Side-chain chemistry at an antibody interface with a DUF2004 protein

The surface that the antibody covered, on a bacterial DUF2004 domain-containing protein, was a set of strands and their neighboring loops. The strands mixed hydrophobic and charged side chains, while the loops were largely polar and rich in acidic residues.

Target sequence: MNYLLNKEDFILYESKYVSTYEFDDENINVTIYKDDFTQEEIDFINKLINLYEKNLPKIALACVNSDTFKYCFPEETVESIIPKLGKPIFRRMRNTTLLIYTEHTIDNDHILDIEFEGLYEDIFDVGIDG

Starting antibody Fv, heavy and light variable domains: VH: EVQLVQSGAEVKKPGESLKISCKGSGYTLTNDFIGWVRQMPGKGLEWMGYIYPKKSRARYSEKFKVQVTISADKSISTAYLQWSSLKASDTAMYYCARTDLLIYHFRRFYVWGQGTLVTVSS VL: DIVMTQTPLSLSVTPGQPASISCRSSQSLYAYSGYSQLHWYLQKPGQSPQLLIYEAYFRFSGVPDRFSGSGSGTDFTLKISRVEAEDVGVYYCMQSVQSPATFGQGTKVEIK

Folding the sequences together gives this model.
């Protein structure tokens, strides 16, 4: 996977600059709030995208260890959820990144999201919303 | 431009069934959610539930869970709200509304249908 | 369910004067890193609701800059710097942090 997003790959839509990337015949969306839209943010999101697959086990481990998963999905393991996650929306927040999983197959009722700092360094929130 | 067009007004009697529609048209970016909102005469807005057409999965507020059925036919970009047996208390305006998680965090409805007035009287 | 409480429920405003509507939630609407999932709608007479403000602060496309939102956590405010005749209607706040999405009771704004 060798996507490299540039400023011209983003379209302003409402409060956010939006761009997509294609992976395994799916379009995955990237958003950066317009007030934070800088070359530094684009460089950072490019790093996040390129490091995503390497960090899937870390993301899955954070999910399994979360209170959300222990309560709602106690039978899931790192190995069981990796193929179920699908591709997220990558949303840059002011100081964090939110991954929004709308296409996961863990259940049919919820959207799964995780929030972290850095390059997958501190995954501090795993939530569901239905 | 994205639009939601609802079926026309209905006048019904208690005990009759009804299915009203909400057809989407225009450009969509990604992950659409279609919600239904009730407004009783002279009252405020009540969220009834939503459907994620891509998976045909509906979710309801507890108040409406047994009163209505929400469904979709993604081949024609249409969501539905359905009653098996109407009551006089179902008299209300019903709106559909659309959100998109590409731009917005959850269930922020930015495109609304024009409404369908349902009148249930003896 | 998260309960949304608006004050006042009715507001009569002289044209050109400011208006302010308060919305309070029974739980924090702070979603993730600071973007509260609190939204404001206007329902003009005889019309469907229309989105004005999302995530407490952002004006939706086409909404005049006399509308502004503020607040965080559980306390939010919609302000109209100078009320115009076209601003008449019922204003609703709504949370989208958790299902079901819930609205405030509405605030009817009238010109006096």
């Amino acid at each position: 996977m060798n996507y490299l997003l540039n400023k011209e790959d983003f379209i302003l839509y409402e409060s956010k600059y939006v761009s997509t990337y294609e992976f395994d015949d799916e379009n995955i969306n990237v958003t950066i709030y317009k007030d934070d839209f800088t070359q530094e943010e684009i460089d950072f999101i490019n790093k996040l995208i390129n490091l995503y697959e390497k960090n899937l086990p870390k993301i899955a481990l954070a999910c399994v260890n979360s209170d959300t998963f222990k309560y709602c999905f106690p039978e899931e393991t790192v190995e069981s959820i990796i193929p179920k996650l699908g591709k997220p929306i990558f949303r840059r927040m002011r100081n964090t990144t939110l991954l929004i999983y709308t296409e996961h197959t863990i259940d049919n009722d919820h959207i799964l999201d995780i929030e972290f700092e850095g390059l997958y360094e501190d995954i501090f929130d795993v939530g569901i919303d239905g | 431009e994205v639009q939601l067009v609802q079926s026309g007004a209905e006048v019904k009697k208690p005990g009759e069934s009804l299915k009203i529609s909400c057809k989407g048209s225009g450009y969509t970016l990604t992950n659409d959610f279609i919600g239904w909102v009730r407004q009783m005469p002279g009252k405020g807005l009540e969220w009834m539930g939503y459907i994620y057409p891509k998976k045909s999965r509906a979710r309801y507020s507890e108040k409406f869970k047994v009163q209505v059925t929400i469904s979709a036919d993604k081949s024609i970009s249409t969501a539905y709200l359905q009653w098996s047996s109407l009551k006089a208390s179902d008299t209300a305006m019903y709106y559909c509304a659309r959100t998109d998680l590409l731009i917005y965090h959850f269930r922020r409805f930015y495109v609304w249908g024009q409404g369908t007035l349902v009148t249930v009287s003896s | 369910d998260i309960v949304m409480t608006q004050t006042p429920l009715s507001l009569s405003v002289t044209p050109g004067q400011p208006a302010s509507i308060s919305c309070r939630s029974s739980q924090s609407l702070y979603a993730y890193s600071g973007y509260s999932q609190l939204h404001w709608y206007l329902q003009k007479p005889g019309q469907s609701p229309q989105l004005l403000i999302y995530e407490a602060y952002f004006r939706f496309s086409g909404v005049p800059d006399r509308f502004s939102g503020s607040g965080s956590g559980t306390d939010f405010t919609l302000k109209i710097s100078r009320v115009e005749a076209e601003d008449v209607g019922v204003y609703y706040c709504m949370q989208s942090v958790q299902s079901p999405a819930t609205f405030g009771q509405g605030t009817k704004v009238e010109i006096k």

None of these antibodies was made or assayed, and all structures and effects on binding are predictions. Numbering is sequential along each chain and follows no antibody scheme. Antibody residues are marked heavy or light, and all others belong to the target. In each round, a script made substitutions in the incumbent, the best design so far.

Round 1 introduced heavy H105P + light F58Y + light Q98N, and predicted binding was stronger. In CDR-L2, light F58 had rested against target S15 and Y33, whereas the tyrosine kept only S15. The new CDR-H3 proline and CDR-L3 asparagine merely grazed the target, so the local contacts did not explain the gain. Elsewhere, heavy K54 gained a salt bridge to E26 and heavy D100 a hydrogen bond to Y13. This variant became the incumbent.

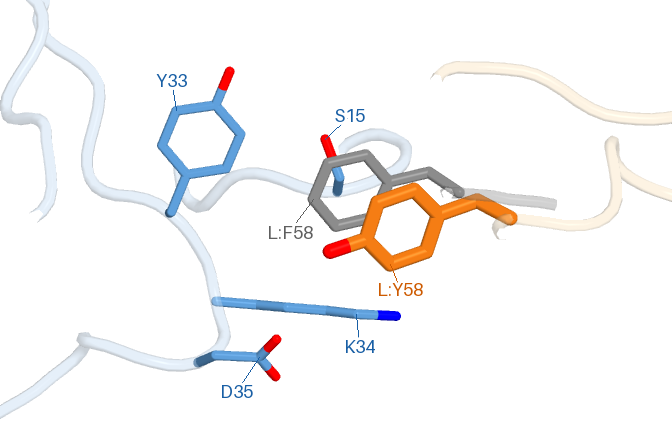
Light F58Y is shown with the old side chain in gray, the new one in orange, and target S15, Y33, K34 and D35 in blue. The close-ups each come from a single predicted structure, whose polar contacts are dashed; the discussion ignores those that don't recur across predictions.

With heavy D32S + light Y30L + light Q37L, the round 2 variant was predicted to bind far more weakly. None of the original residues, in CDR-H1 and CDR-L1, had held a steady target contact, and the variant could not be placed reliably. Some may have supported the shapes of their loops, but the contacts offered no explanation. The incumbent stayed.

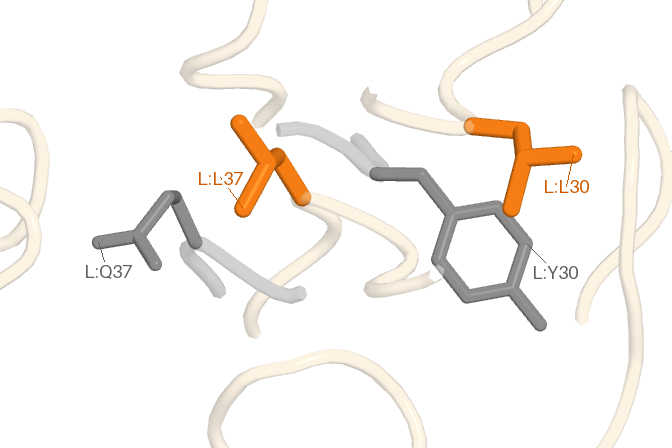
Light Y30L + light Q37L are shown, with no target residue near enough to draw.

In round 3, heavy R57A + heavy R108V + light Y35V was computed to be favorable. Heavy R57 in CDR-H2 had hydrogen-bonded to the backbone of target T102, H104, D107 and H110; alanine simply lay against D109. Heavy R108V gave up a CDR-H3 salt bridge to E14, and light Y35V in CDR-L1 kept target Y33 while exchanging R94 for M93. The antibody shifted, bringing heavy F33 and heavy Y52 onto I111, so the smaller side chains may have allowed a better overall fit. All three were carried forward.

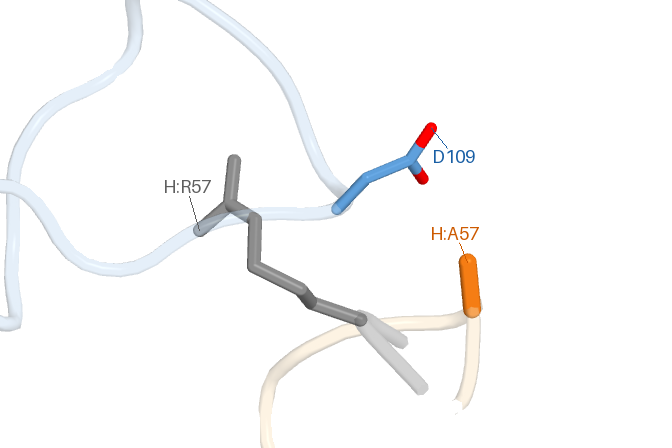
Heavy R57A is shown beside target D109, with the old binder overlaid on the new pose.

Round 4 tried heavy Y50L + heavy L101A + light Y32L + light Y54F, and predicted binding was much weaker. In CDR-L1, light Y32L kept its contact with target F124 but lost the hydrogen bond to E117. In the framework, light Y54F lost hydrogen bonds to E14 and S15, while heavy Y50L in CDR-H2 let go of D129. The missing tyrosine hydroxyls plausibly mattered on so polar a surface. Nothing was kept.

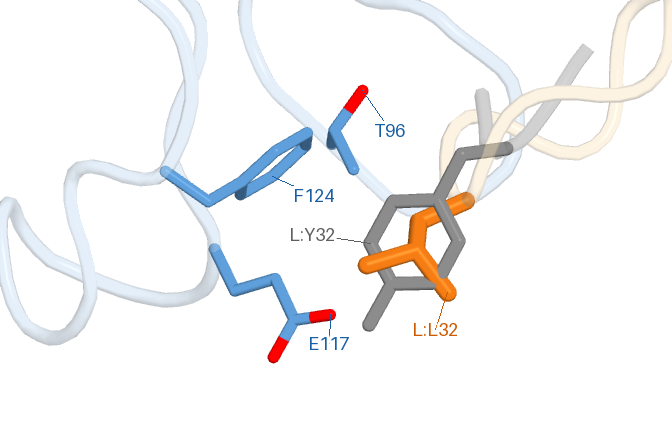
Light Y32L is shown with target T96, E117 and F124.

Heavy F33R + heavy Y52D + light S33T, in round 5, was computed to be unfavorable. The CDR-H1 arginine still reached target I111, but the CDR-H2 aspartate lost the tyrosine's packing against T102 and I111. Light S33 in CDR-L1 had paired its backbone with those of R94 and N95. Threonine did not, perhaps because its branched side chain altered the local fit. The incumbent was retained.

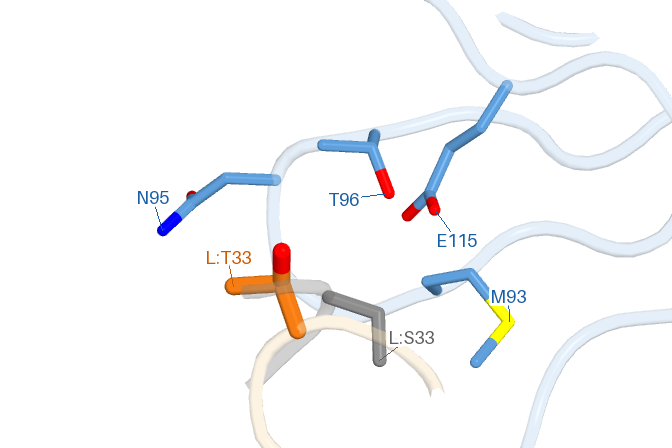
Light S33T is shown among target M93, N95, T96 and E115.

Round 6 combined heavy K54Y + heavy L101Q + heavy P105E, giving a variant predicted to bind much more weakly. The CDR-H2 tyrosine replaced a salt bridge to target E103 with packing. In CDR-H3, glutamine preserved the backbone hydrogen bond to R91, and glutamate added a salt bridge to that same arginine. The cost of burying polar groups, or of losing proline's rigidity, may have outweighed the new charge pair. The variant was dropped.

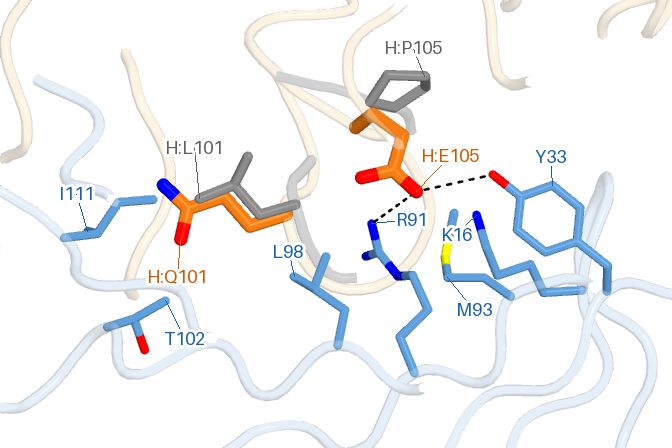
Heavy L101Q + heavy P105E are shown with target residues including K16, R91, M93 and T102.

For heavy F33M + heavy I103M + light Y30T + light Y32V in round 7, predicted binding was far weaker. The CDR-H1 methionine only brushed target I111, where phenylalanine had packed, and light Y32V lost E117. The CDR-H3 methionine retained Y13 and the backbone hydrogen bond to K16. The lost aromatic contacts therefore seemed the likelier cause, and the incumbent stood.

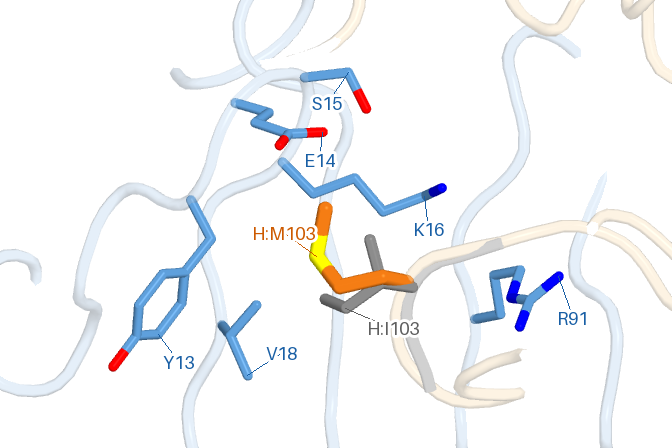
Heavy I103M is shown with target Y13, E14, S15, K16, V18 and R91.

Round 8 brought heavy Y50G + heavy K55F + heavy Y104H + light F60G, a set computed to be strongly unfavorable. Heavy K55 in CDR-H2 had hydrogen-bonded to the backbone of target H104, D107 and H110, which a phenylalanine side chain cannot do. The glycines removed rings that had lain against D129 and E14. No dependable pose emerged, so the damage could only be inferred from the old contacts. The set was discarded.

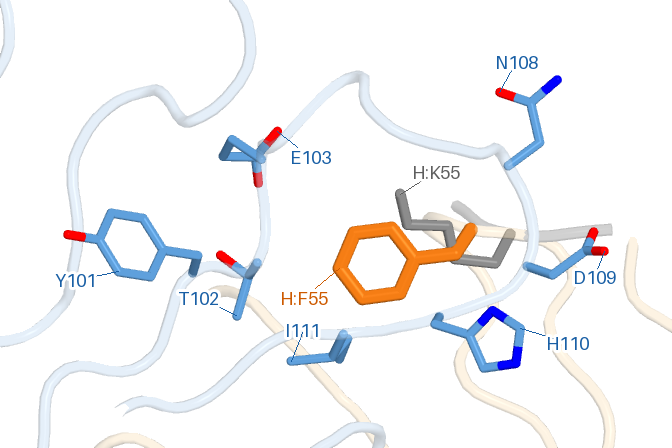
Heavy K55F is shown near target T102, N108, D109 and H110, with the variant overlaid on the earlier design's pose.

The round 9 variant, heavy N31R + heavy K54L + heavy Y110D + light Y30L, was predicted to bind more tightly. Heavy N31R in CDR-H1 surrendered a hydrogen bond to target T102, and heavy K54L gave up the salt bridge to E103. The other two new residues made no steady contact. Heavy I103 gained packing against K16, but the contacts did not readily explain the improvement. This variant became the incumbent, showing that light Y30L, also present in round 2, could be tolerated.

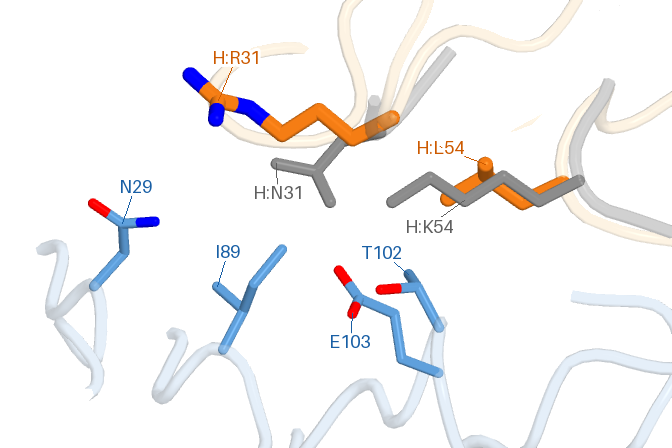
Heavy N31R + heavy K54L are shown with target N29, I89, T102 and E103.

In round 10, heavy F106Y + light S33G + light Y58F made predicted binding weaker. By then, light Y58 was hydrogen-bonding to target D35 and R94, and those bonds disappeared with its hydroxyl. Glycine lost the CDR-L1 backbone pairing with R94 and N95, possibly through added flexibility. Heavy F106Y in CDR-H3 gained a hydrogen bond to D113 but left the hydrophobic I100 and I111. The incumbent remained.

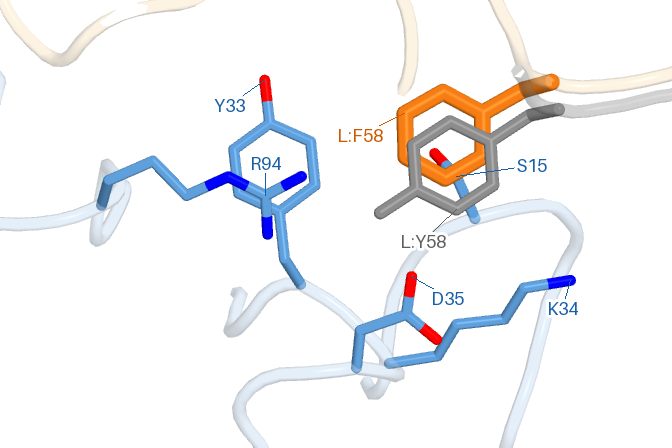
Light Y58F is shown with target S15, Y33, K34, D35 and R94.

Heavy L102Y + heavy Y104D + light E55F was computed to be highly unfavorable in round 11. In CDR-H3, heavy L102 had nestled against target V18, N29 and T31, and heavy Y104 against E14. Light E55 in CDR-L2 had hydrogen-bonded to target Y33. Crowding by the new tyrosine or repulsion between aspartate and E14 was plausible, but the variant's placement was too uncertain to tell. It was set aside.

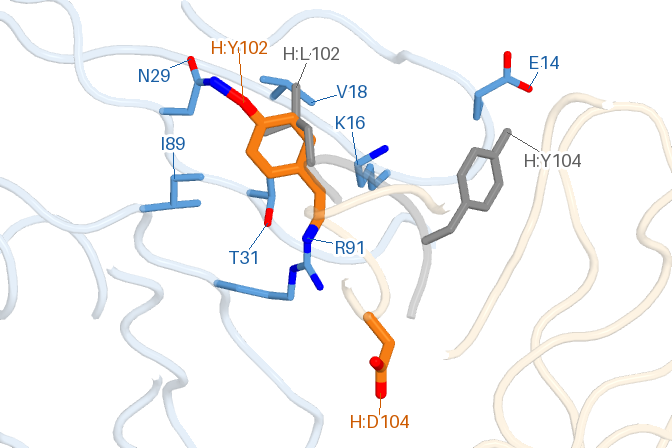
Heavy L102Y + heavy Y104D are shown with target residues including E14, V18, N29, T31 and R91.

Round 12 applied heavy L54G + light Y32V + light E55N + light Y58L, and the result was predicted to bind far more weakly. Heavy L54 had scarcely touched the target, but the three light residues had together engaged E117, F124, Y33, D35 and their neighbors. None of the replacements held a steady contact, suggesting that the smaller side chains could not keep the light chain seated. None was carried forward.

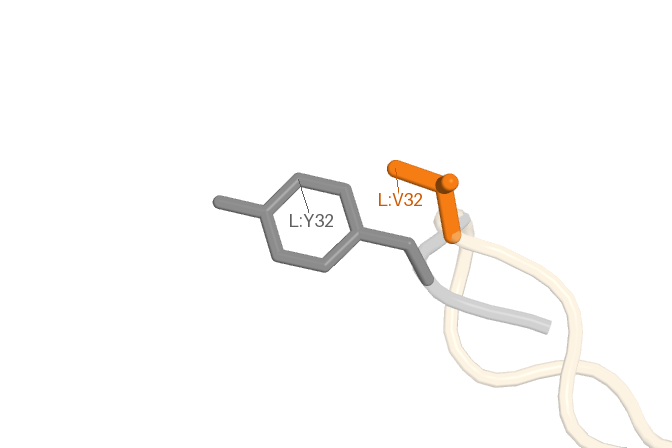
Light Y32V is shown with the old binder overlaid on the new pose and no target residue within drawing distance.

After heavy L54Y + heavy F106N + light S33Y + light V35K in round 13, predicted binding was much weaker. The lysine added a salt bridge to target D35, and heavy Y54 leaned on E103. However, asparagine lost the packing of heavy F106 against I100 and I111, and light S33Y lost the backbone pairing with R94 and N95. Those losses probably outweighed the additions, and the incumbent held.

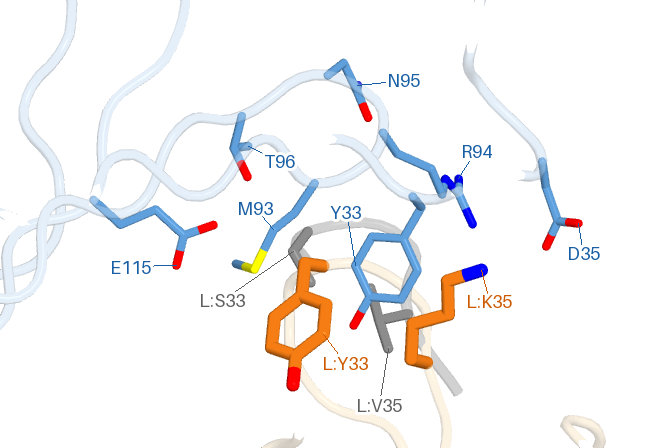
Light S33Y + light V35K are shown with target residues including Y33, D35, M93, R94 and N95.

Round 14 used heavy Y52F + heavy R107E + light S33G + light Y58D, which was computed to be very unfavorable. Phenylalanine preserved the packing against target T102 and I111. Glycine traded the R94 and N95 pairing for a backbone hydrogen bond to E115, and light Y58D kept only glancing contacts. Heavy R107E also put an acid at a CDR-H3 position that had been near D129, possibly adding repulsion. The incumbent was unchanged.

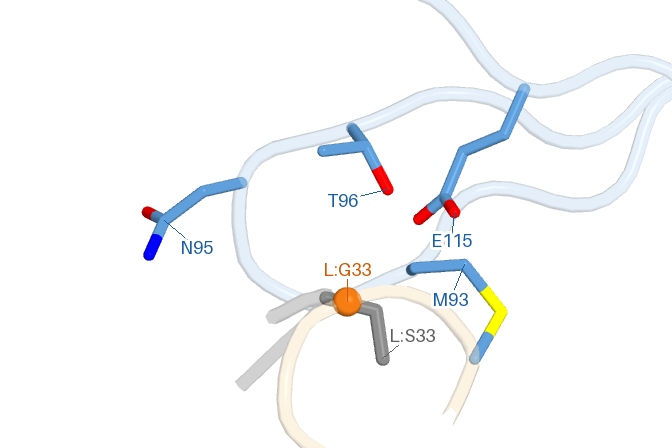
Light S33G is shown with target M93, N95, T96 and E115.

In round 15, heavy Y52V + heavy K55S + heavy Y104N + light G34E gave a variant predicted to bind much more weakly. Valine made only slight contact with target T102 and I111, and serine, presumably too short, lost the lysine's hydrogen bonds to the target backbone. Heavy Y104N lost its packing against E14 and its backbone bond to R91, and the CDR-L1 glutamate found no partner. The antibody shifted, and the variant was not kept.

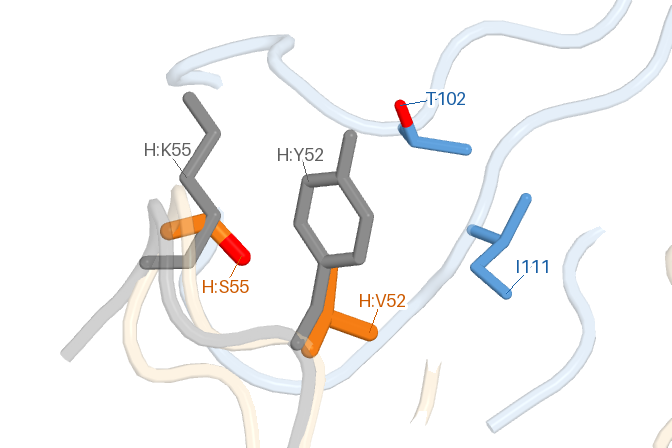
Heavy K55S + heavy Y52V are shown with target T102 and I111, the old binder overlaid on the new pose.

The best design overall was the round 9 incumbent, carrying the substitutions of rounds 1, 3 and 9. It was predicted to bind far more tightly than the start, and its interface was modelled with confidence.

Final sequence: VH: EVQLVQSGAEVKKPGESLKISCKGSGYTLTRDFIGWVRQMPGKGLEWMGYIYPLKSAARYSEKFKVQVTISADKSISTAYLQWSSLKASDTAMYYCARTDLLIYPFRVFDVWGQGTLVTVSS VL: DIVMTQTPLSLSVTPGQPASISCRSSQSLLAYSGVSQLHWYLQKPGQSPQLLIYEAYYRFSGVPDRFSGSGSGTDFTLKISRVEAEDVGVYYCMQSVNSPATFGQGTKVEIK

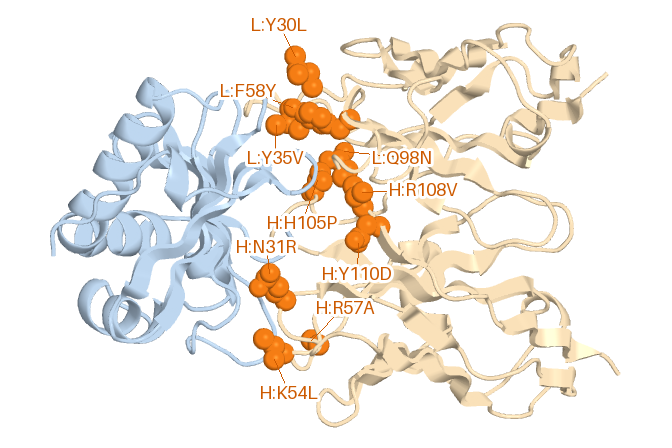
The whole final complex is shown with the target in pale blue, the binder in pale orange, and side chains that differ from the start as orange spheres.

Because substitutions always came in groups, the preferences of single positions remained inferences. On the heavy chain, the predictions favored aromatic rings at heavy F33, heavy Y52 and heavy F106 around target I111, and a long hydrogen-bond donor at heavy K55 for the target loop from H104 to H110. They also favored hydrophobic or aromatic side chains from heavy L101 to heavy Y104, a stretch whose backbone bonded to R91 and K16.

On the light chain, the predictions favored tyrosines that both packed and hydrogen-bonded: light Y32 at target E117 and F124, light Y54 at E14 and S15, and light Y58 at D35 and R94. Serine suited the backbone pairing at light S33, and glutamate at light E55 suited target Y33. Small side chains were accommodated at heavy A57 and light V35. The predictions argued against shrinking the interface aromatics, disturbing the CDR-L1 backbone pairing, or giving up established contacts for a new salt bridge.